User: What surface does this minibinder cover on its target, a pyrroline-5-carboxylate reductase dimerisation domain-containing protein from Acinetobacter?

Target: MLIGSDYLEPLDKEVIETIYSATGRTYWANSESQSDAIIALSGSGPAYFFYILDSMVKTGVSMGLDKQFALDLILQAASGAVEMVRKSNVQPSELCGKVTLANGITESALRMFELGNLSDDIRLALKAAYHRSKEISLEINAEITRH

Starting binder: SSRAEYVQRLKIEYLKGYFKIWNEFIKKMQKVSNEFTKKVNEFLAKAGGDSAGEQWKEIEKLAKENNKKRAKVKKEYREKIAKLKKEFREKLRQ

Co-folded model of the target and the binder:
Amino acid sequence: MLIGSDYLEPLDKEVIETIYSATGRTYWANSESQSDAIIALSGSGPAYFFYILDSMVKTGVSMGLDKQFALDLILQAASGAVEMVRKSNVQPSELCGKVTLANGITESALRMFELGNLSDDIRLALKAAYHRSKEISLEINAEITRH
Amino acid sequence: SSRAEYVQRLKIEYLKGYFKIWNEFIKKMQKVSNEFTKKVNEFLAKAGGDSAGEQWKEIEKLAKENNKKRAKVKKEYREKIAKLKKEFREKLRQ
């Protein structure tokens, strides 16, 4: 049972069309919704990666690694992962599966990610950015309408 | 027009209600996630044994309990949103 992606998206479209429908602005509403999604995904994306990298470095330090060494290790891993996805033309989930079978240590970490609902938390975080972008747009429109 | 002003107020009220329900939902989901993390950390701090199978069994049990709480919060969110949408549509037709 998928996690309610359906219960969030149809609501957003209907509301946006209602608010911005002056006359025939359906394409505008869809374009505005795409802009908010692009902002949530890529406009703030470097910050999401800085956050993740920092968490991994701190964990490495707590395991006894020198801070700079832990940073160098995780930057190399992240850069390698990005390059593998670009070069292989397969989905990241497939690549993840391949490295998991080769190393039992990886399986233990990924099992904790599953049990902790990391994927759903990432989805909710990105949706929060998406919703915040829409709130800001509404606040700006309300300020303009007062004039 | 009086009708246009009424419809505009309804749309604004709907959006305010929607974001309030969303923010409540996110707060509850964060609380459930924090409780799960705390329970797993407490279990791991006490688990000095070397039975990996039994450690995974307990973590899986905690995860199942957490998943039930997450599902309940998501269900409440869906119900509140459905009610808000229904009320908005009924008022919009007036």

Advisor: The 94-residue binder lays two helices across the target's N-terminal region and a mostly helical stretch from S108 to L138. That surface mixes hydrophobic residues, including V15, L115 and L124, with acidic ones such as E14, D120, D121 and E135. Every structure and verdict here comes from computation rather than experiment.

User: Taking the starting binder as the current lead, what do I26V and K74R do?

Advisor: The pair scores below it. In the lead, I26 rests against target L124, while K74 forms a salt bridge with target D120 near the like-charged R123. The variant cannot be placed reliably, so neither substitution can be singled out.

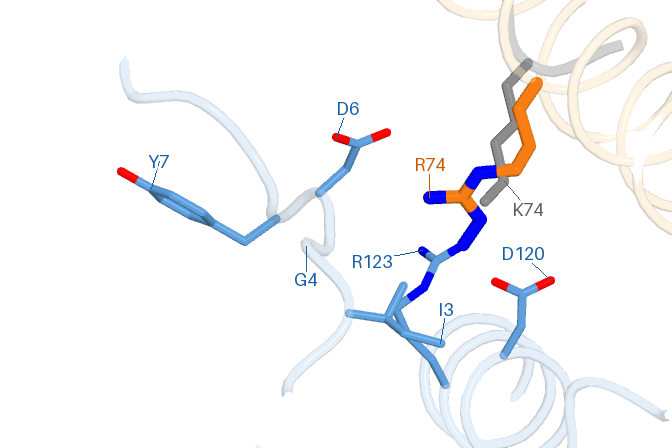
K74R, with the old side chain gray, the new one orange, and target residues including D120 and R123 blue. Throughout, dashed lines are the polar contacts of just the one model drawn; a bond that most other predictions lack is treated as absent in the text.

User: What about W56Y, A63R and N67Q?

Advisor: This step scores below the current lead. Binder W56 covers target S108, R111, M112 and L115, binder A63 meets that same leucine, and binder N67 hydrogen-bonds to target N117. Resizing all three may spoil the fit, but no dependable complex emerges to show how.

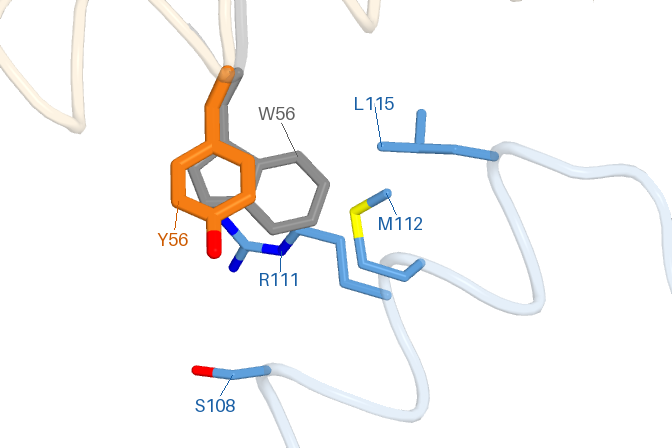
W56Y beside target S108, R111, M112 and L115.

User: And L15F with R78Y?

Advisor: Together they score below the lead. Originally L15 contacts target V15 and L138, and R78 lies against target Y7. Where the new rings would sit is uncertain, leaving the cause open.

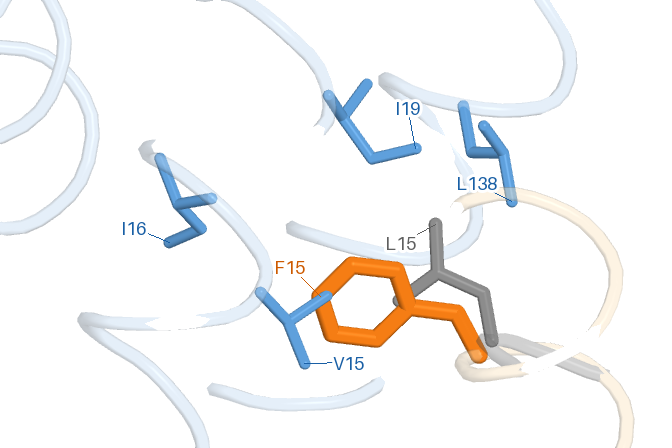
L15F laid onto the earlier design's pose, near target V15, I19 and L138.

User: How does F36V fare alone?

Advisor: It scores below the lead, which is still the starting binder. The phenylalanine lies over target L115 and G116. Valine is probably too short to cover them, though the variant has no trustworthy placement.

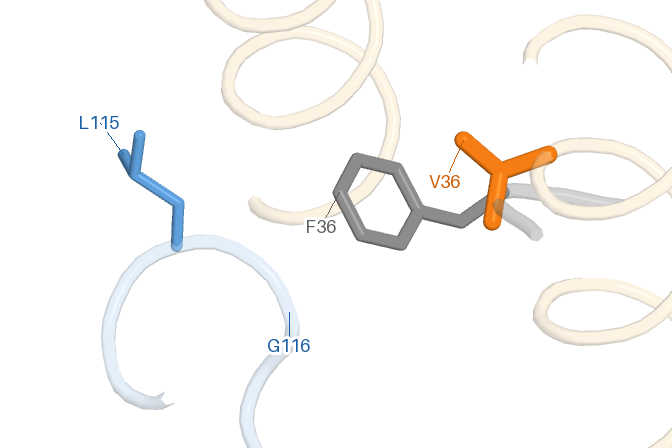
F36V with target L115 and G116.

User: What comes of Y18F and N23R?

Advisor: They score above the starting binder and give a new current lead. Without its hydroxyl, binder residue 18 loses hydrogen bonds to target D12 and H131, but keeps its ring against H131 and trades target L11 for P10. Binder N23 only grazes target E135, whereas the longer, positive arginine forms a salt bridge with it. Either substitution could supply the gain.

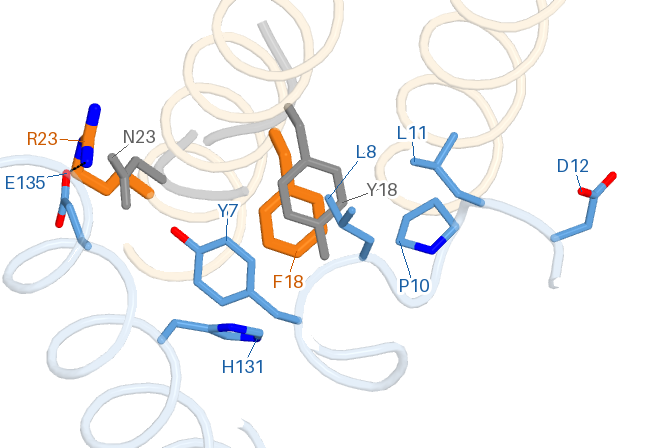
Y18F and N23R among target P10, L11, D12, H131 and E135.

User: What does W22L do to that design?

Advisor: It scores far below the current lead. The tryptophan lies across target K127, A128 and H131, and with leucine the prediction finds no convincing arrangement. This suggests the patch needs a broad, flat side chain.

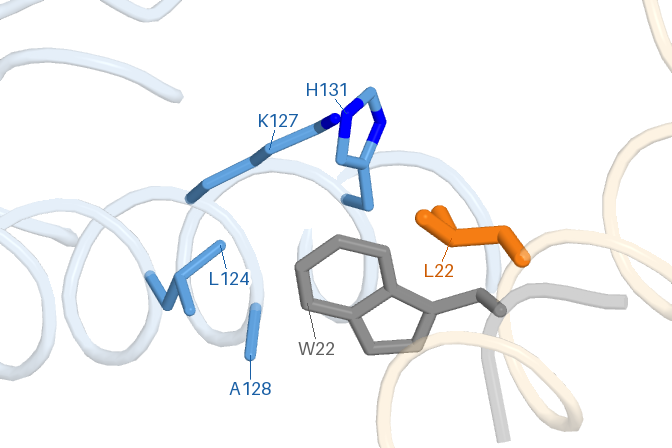
W22L facing target L124, K127, A128 and H131.

User: And W22F?

Advisor: This one scores above the lead and is carried forward. Phenylalanine keeps target K127, A128 and H131 and adds L8. Nearby, binder F18 gains target Y7 and L8, and binder L15 gains target P10. A smaller aromatic ring may let the target's N-terminal loop settle closer.

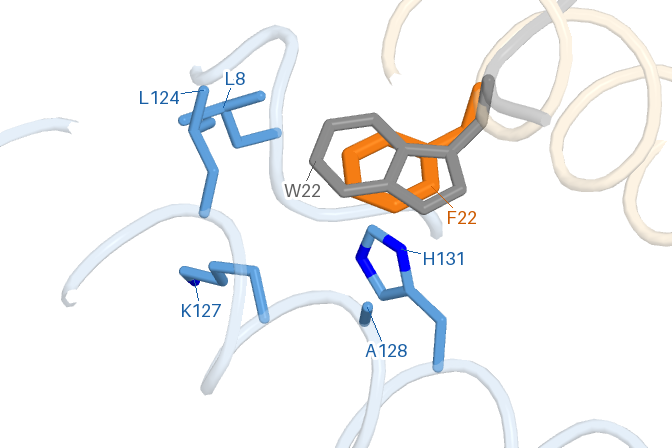
W22F with target L8, K127, A128 and H131.

User: How about Q8E, F22W, Q55I and K72A together?

Advisor: The combination scores below the current lead. Restoring tryptophan loses target L8, and binder L15 parts from target P10. The other substituted positions make no lasting contact before or after, so the reversal at 22 is the likeliest cause.

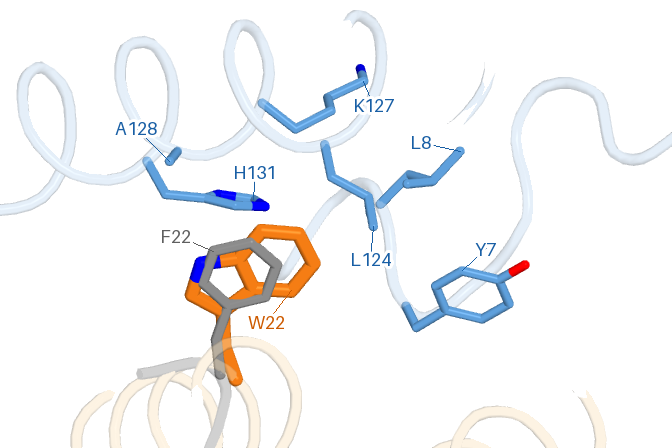
F22W near target Y7, L8, K127 and H131.

User: What happens with Y14F, D50L and K74Y?

Advisor: The result scores below the lead. Binder residue 14 loses its hydrogen bond to the target P10 backbone and lies against target V15, T18 and I19. Binder Y74 replaces the salt bridge to target D120 with a hydrogen bond and touches target L8, while binder loop position 50 stays off the interface. The whole binder shifts, making blame hard to assign.

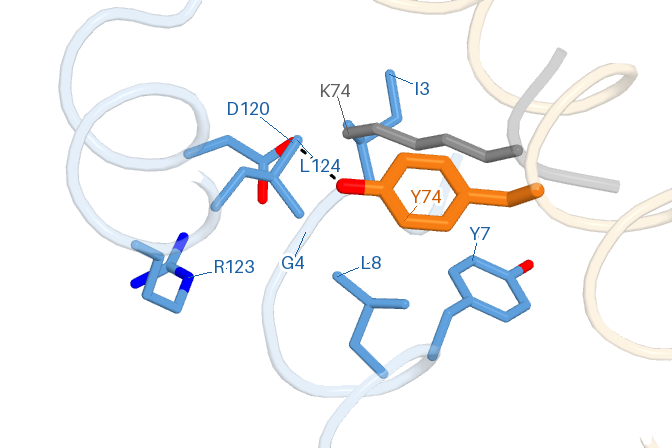
K74Y amid target L8, D120, R123 and L124.

User: What about Q8K by itself?

Advisor: That scores below the lead. Neither side chain holds a steady contact, yet binder F18 loses target Y7 and binder F19 loses target P10. Any effect appears indirect.

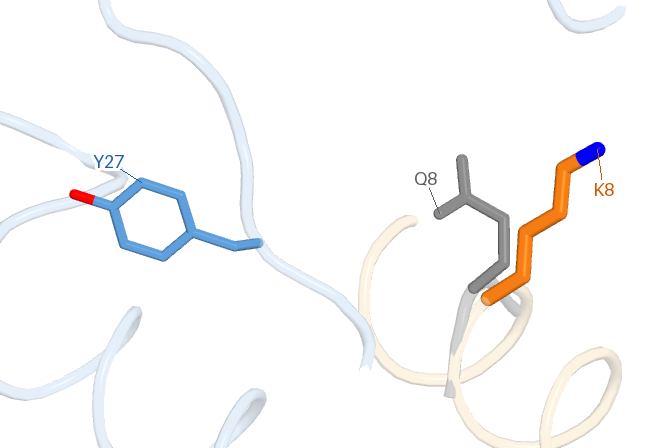
Q8K shown with target Y27.

User: And Q8K combined with Y14F and K74Y?

Advisor: This step also scores below the current lead. Binder K8 just brushes target T145, binder F14 loses the tyrosine's contacts with target P10 and V15, and binder Y74 hydrogen-bonds to target D120 in place of the salt bridge. Since Q8K is unfavorable alone, the other two are not necessarily at fault.

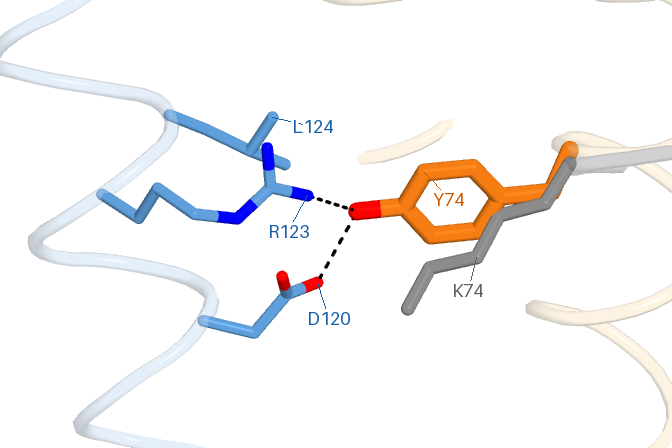
K74Y beside target D120, R123 and L124.

User: What does K11Y change?

Advisor: It scores about level with the lead and is not kept. Tyrosine retains lysine's contacts with target L11 and W28 and adds I19. Losses elsewhere, including the salt bridge from binder K85 to target E14, may offset that.

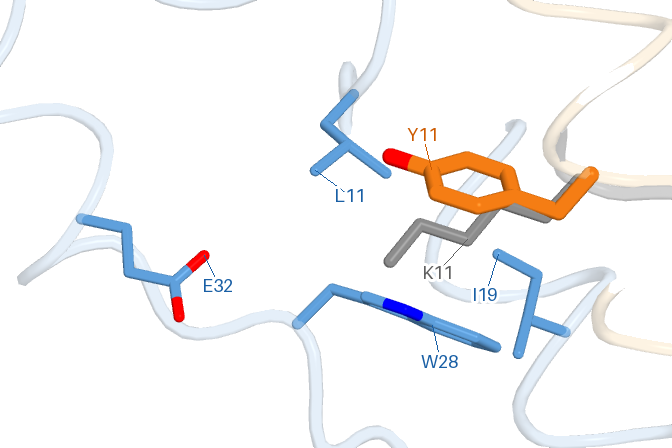
K11Y with target L11, I19, W28 and E32.

User: And S33H?

Advisor: Histidine scores below the lead's serine. Serine only skims target D121, and histidine skims both that residue and G116, while binder L15 loses target P10. The extra bulk seems to buy no useful packing.

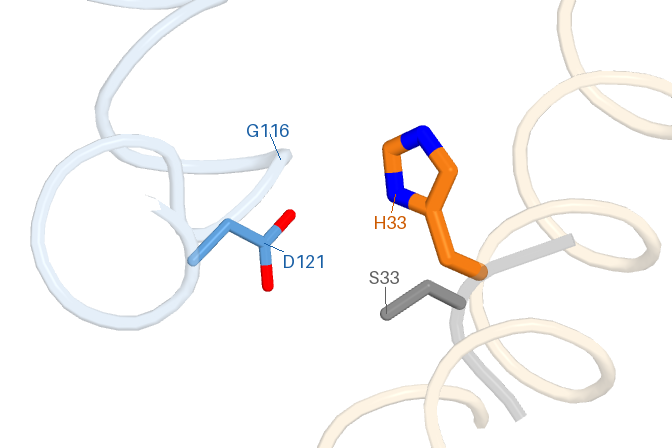
S33H next to target G116 and D121.

User: How do K11E, F22M and R70K fare?

Advisor: They score far below the current lead. There, binder K11 contacts target L11 and W28, binder F22 sits between target L8 and H131, and binder R70 pairs with target D120 and D121. No reliable complex is predicted afterward. Losing the ring at 22 echoes W22L, but the other substitutions may contribute.

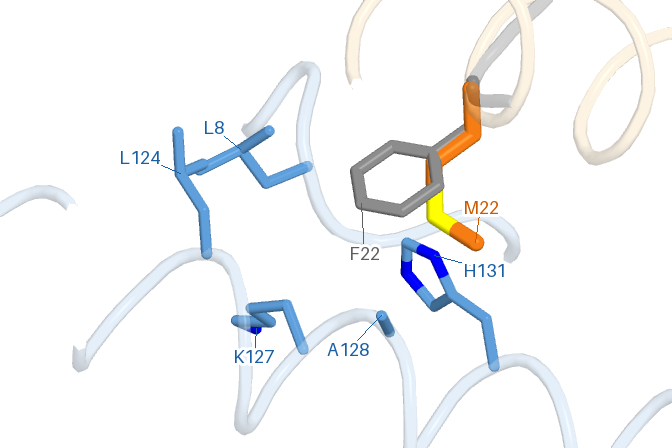
F22M laid onto the earlier design's pose, with target L8, K127, A128 and H131.

User: What about K11Y, I26L and K74Y?

Advisor: This set scores above the lead and replaces it. Binder Y11 again adds target I19, and L26 keeps isoleucine's contact with target L124. Binder Y74 hydrogen-bonds to target D120 and R123, plausibly suiting that mixed-charge pair better than lysine, which attracts one and repels the other. Still, K11Y alone is neutral and K74Y also appears in losing combinations, so none earns sole credit.

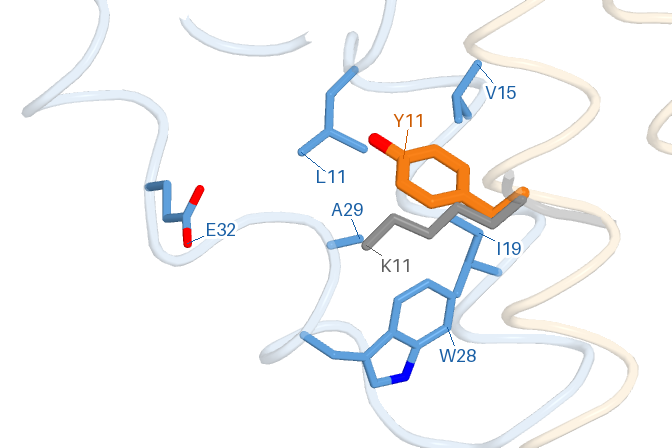
K11Y among target L11, V15, I19 and W28.

User: What follows from Y14F, L15M, K16R and L62I?

Advisor: The variant scores above the current lead, and all four are kept. Binder R16 reaches target E139 for a salt bridge that lysine lacks, despite the nearby positive target R146. Binder F14 gives up the backbone hydrogen bond but stays against target P10 and V15. Binder M15 preserves contact with target P10 and L138, and binder position 62 remains off the interface. The new bridge may help, as may added packing elsewhere, such as binder L26 against target A128.

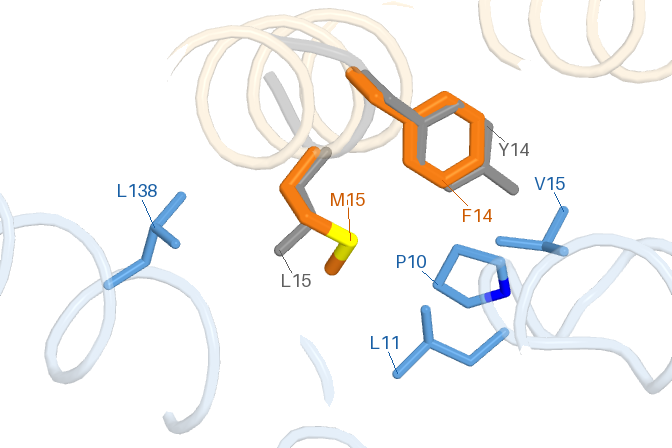
Y14F and L15M beside target P10, L11, V15 and L138.

User: And M15L, F19G, L26Q and R89H?

Advisor: This step scores far below the lead. Glycine removes the ring covering target H131, K134 and E135, and polar glutamine loses target L124. Histidine gives up arginine's salt bridge to target E14, and leucine loses target P10. The bridge from binder R23 to target E135 disappears too. The damage is probably shared.

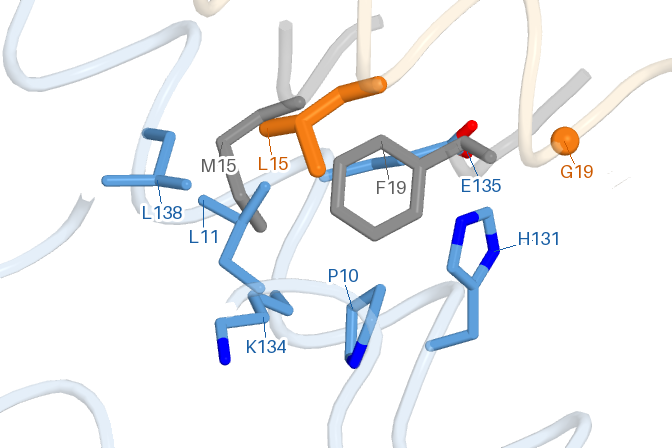
M15L and F19G with target P10, H131, K134, E135 and L138.

User: Which design comes out best, and what does this target want?

Advisor: The best carries K11Y, Y14F, L15M, K16R, Y18F, W22F, N23R, I26L, L62I and K74Y. It scores far above the start, with a confidently predicted interface.

Final binder: SSRAEYVQRLYIEFMRGFFKIFREFLKKMQKVSNEFTKKVNEFLAKAGGDSAGEQWKEIEKIAKENNKKRAKVYKEYREKIAKLKKEFREKLRQ

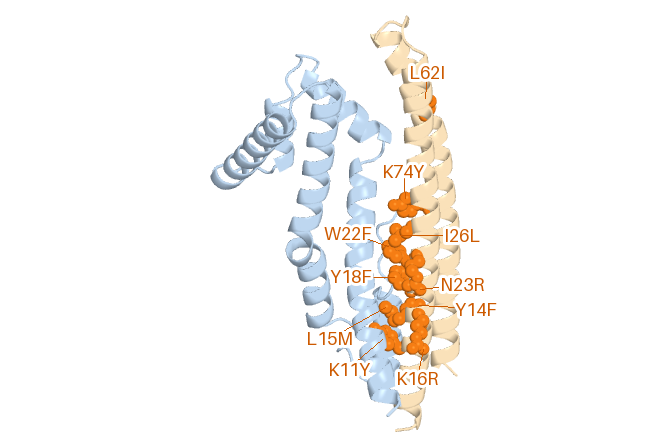
The final complex, with the target pale blue, the binder pale orange and side chains that differ from the start as orange spheres.

The predictions favor an aromatic cluster on the binder's first helix, with F18, F19 and F22 around target H131. Position 22 gives the clearest evidence: phenylalanine beats tryptophan, and leucine does far worse. Hydrophobic side chains extend this face, with binder Y11, F14 and M15 toward target W28, P10 and L138, binder L26 on target L124, and binder F36 joining the second helix's W56 over target M112 and L115.

Around that packing, the favored design sets binder R16, R23, R70 and R89 against target E139, E135, D120/D121 and E14 respectively, and offers neutral, hydrogen-bonding Y74 to target D120 and R123. These preferences are less certain because they come from grouped substitutions.

The predictions argue against removing the ring at binder position 22 or 36, and probably 19, and against histidine at 33 or lysine at 8. At the aromatic sites, staying hydrophobic appears insufficient without the size and shape to cover the target.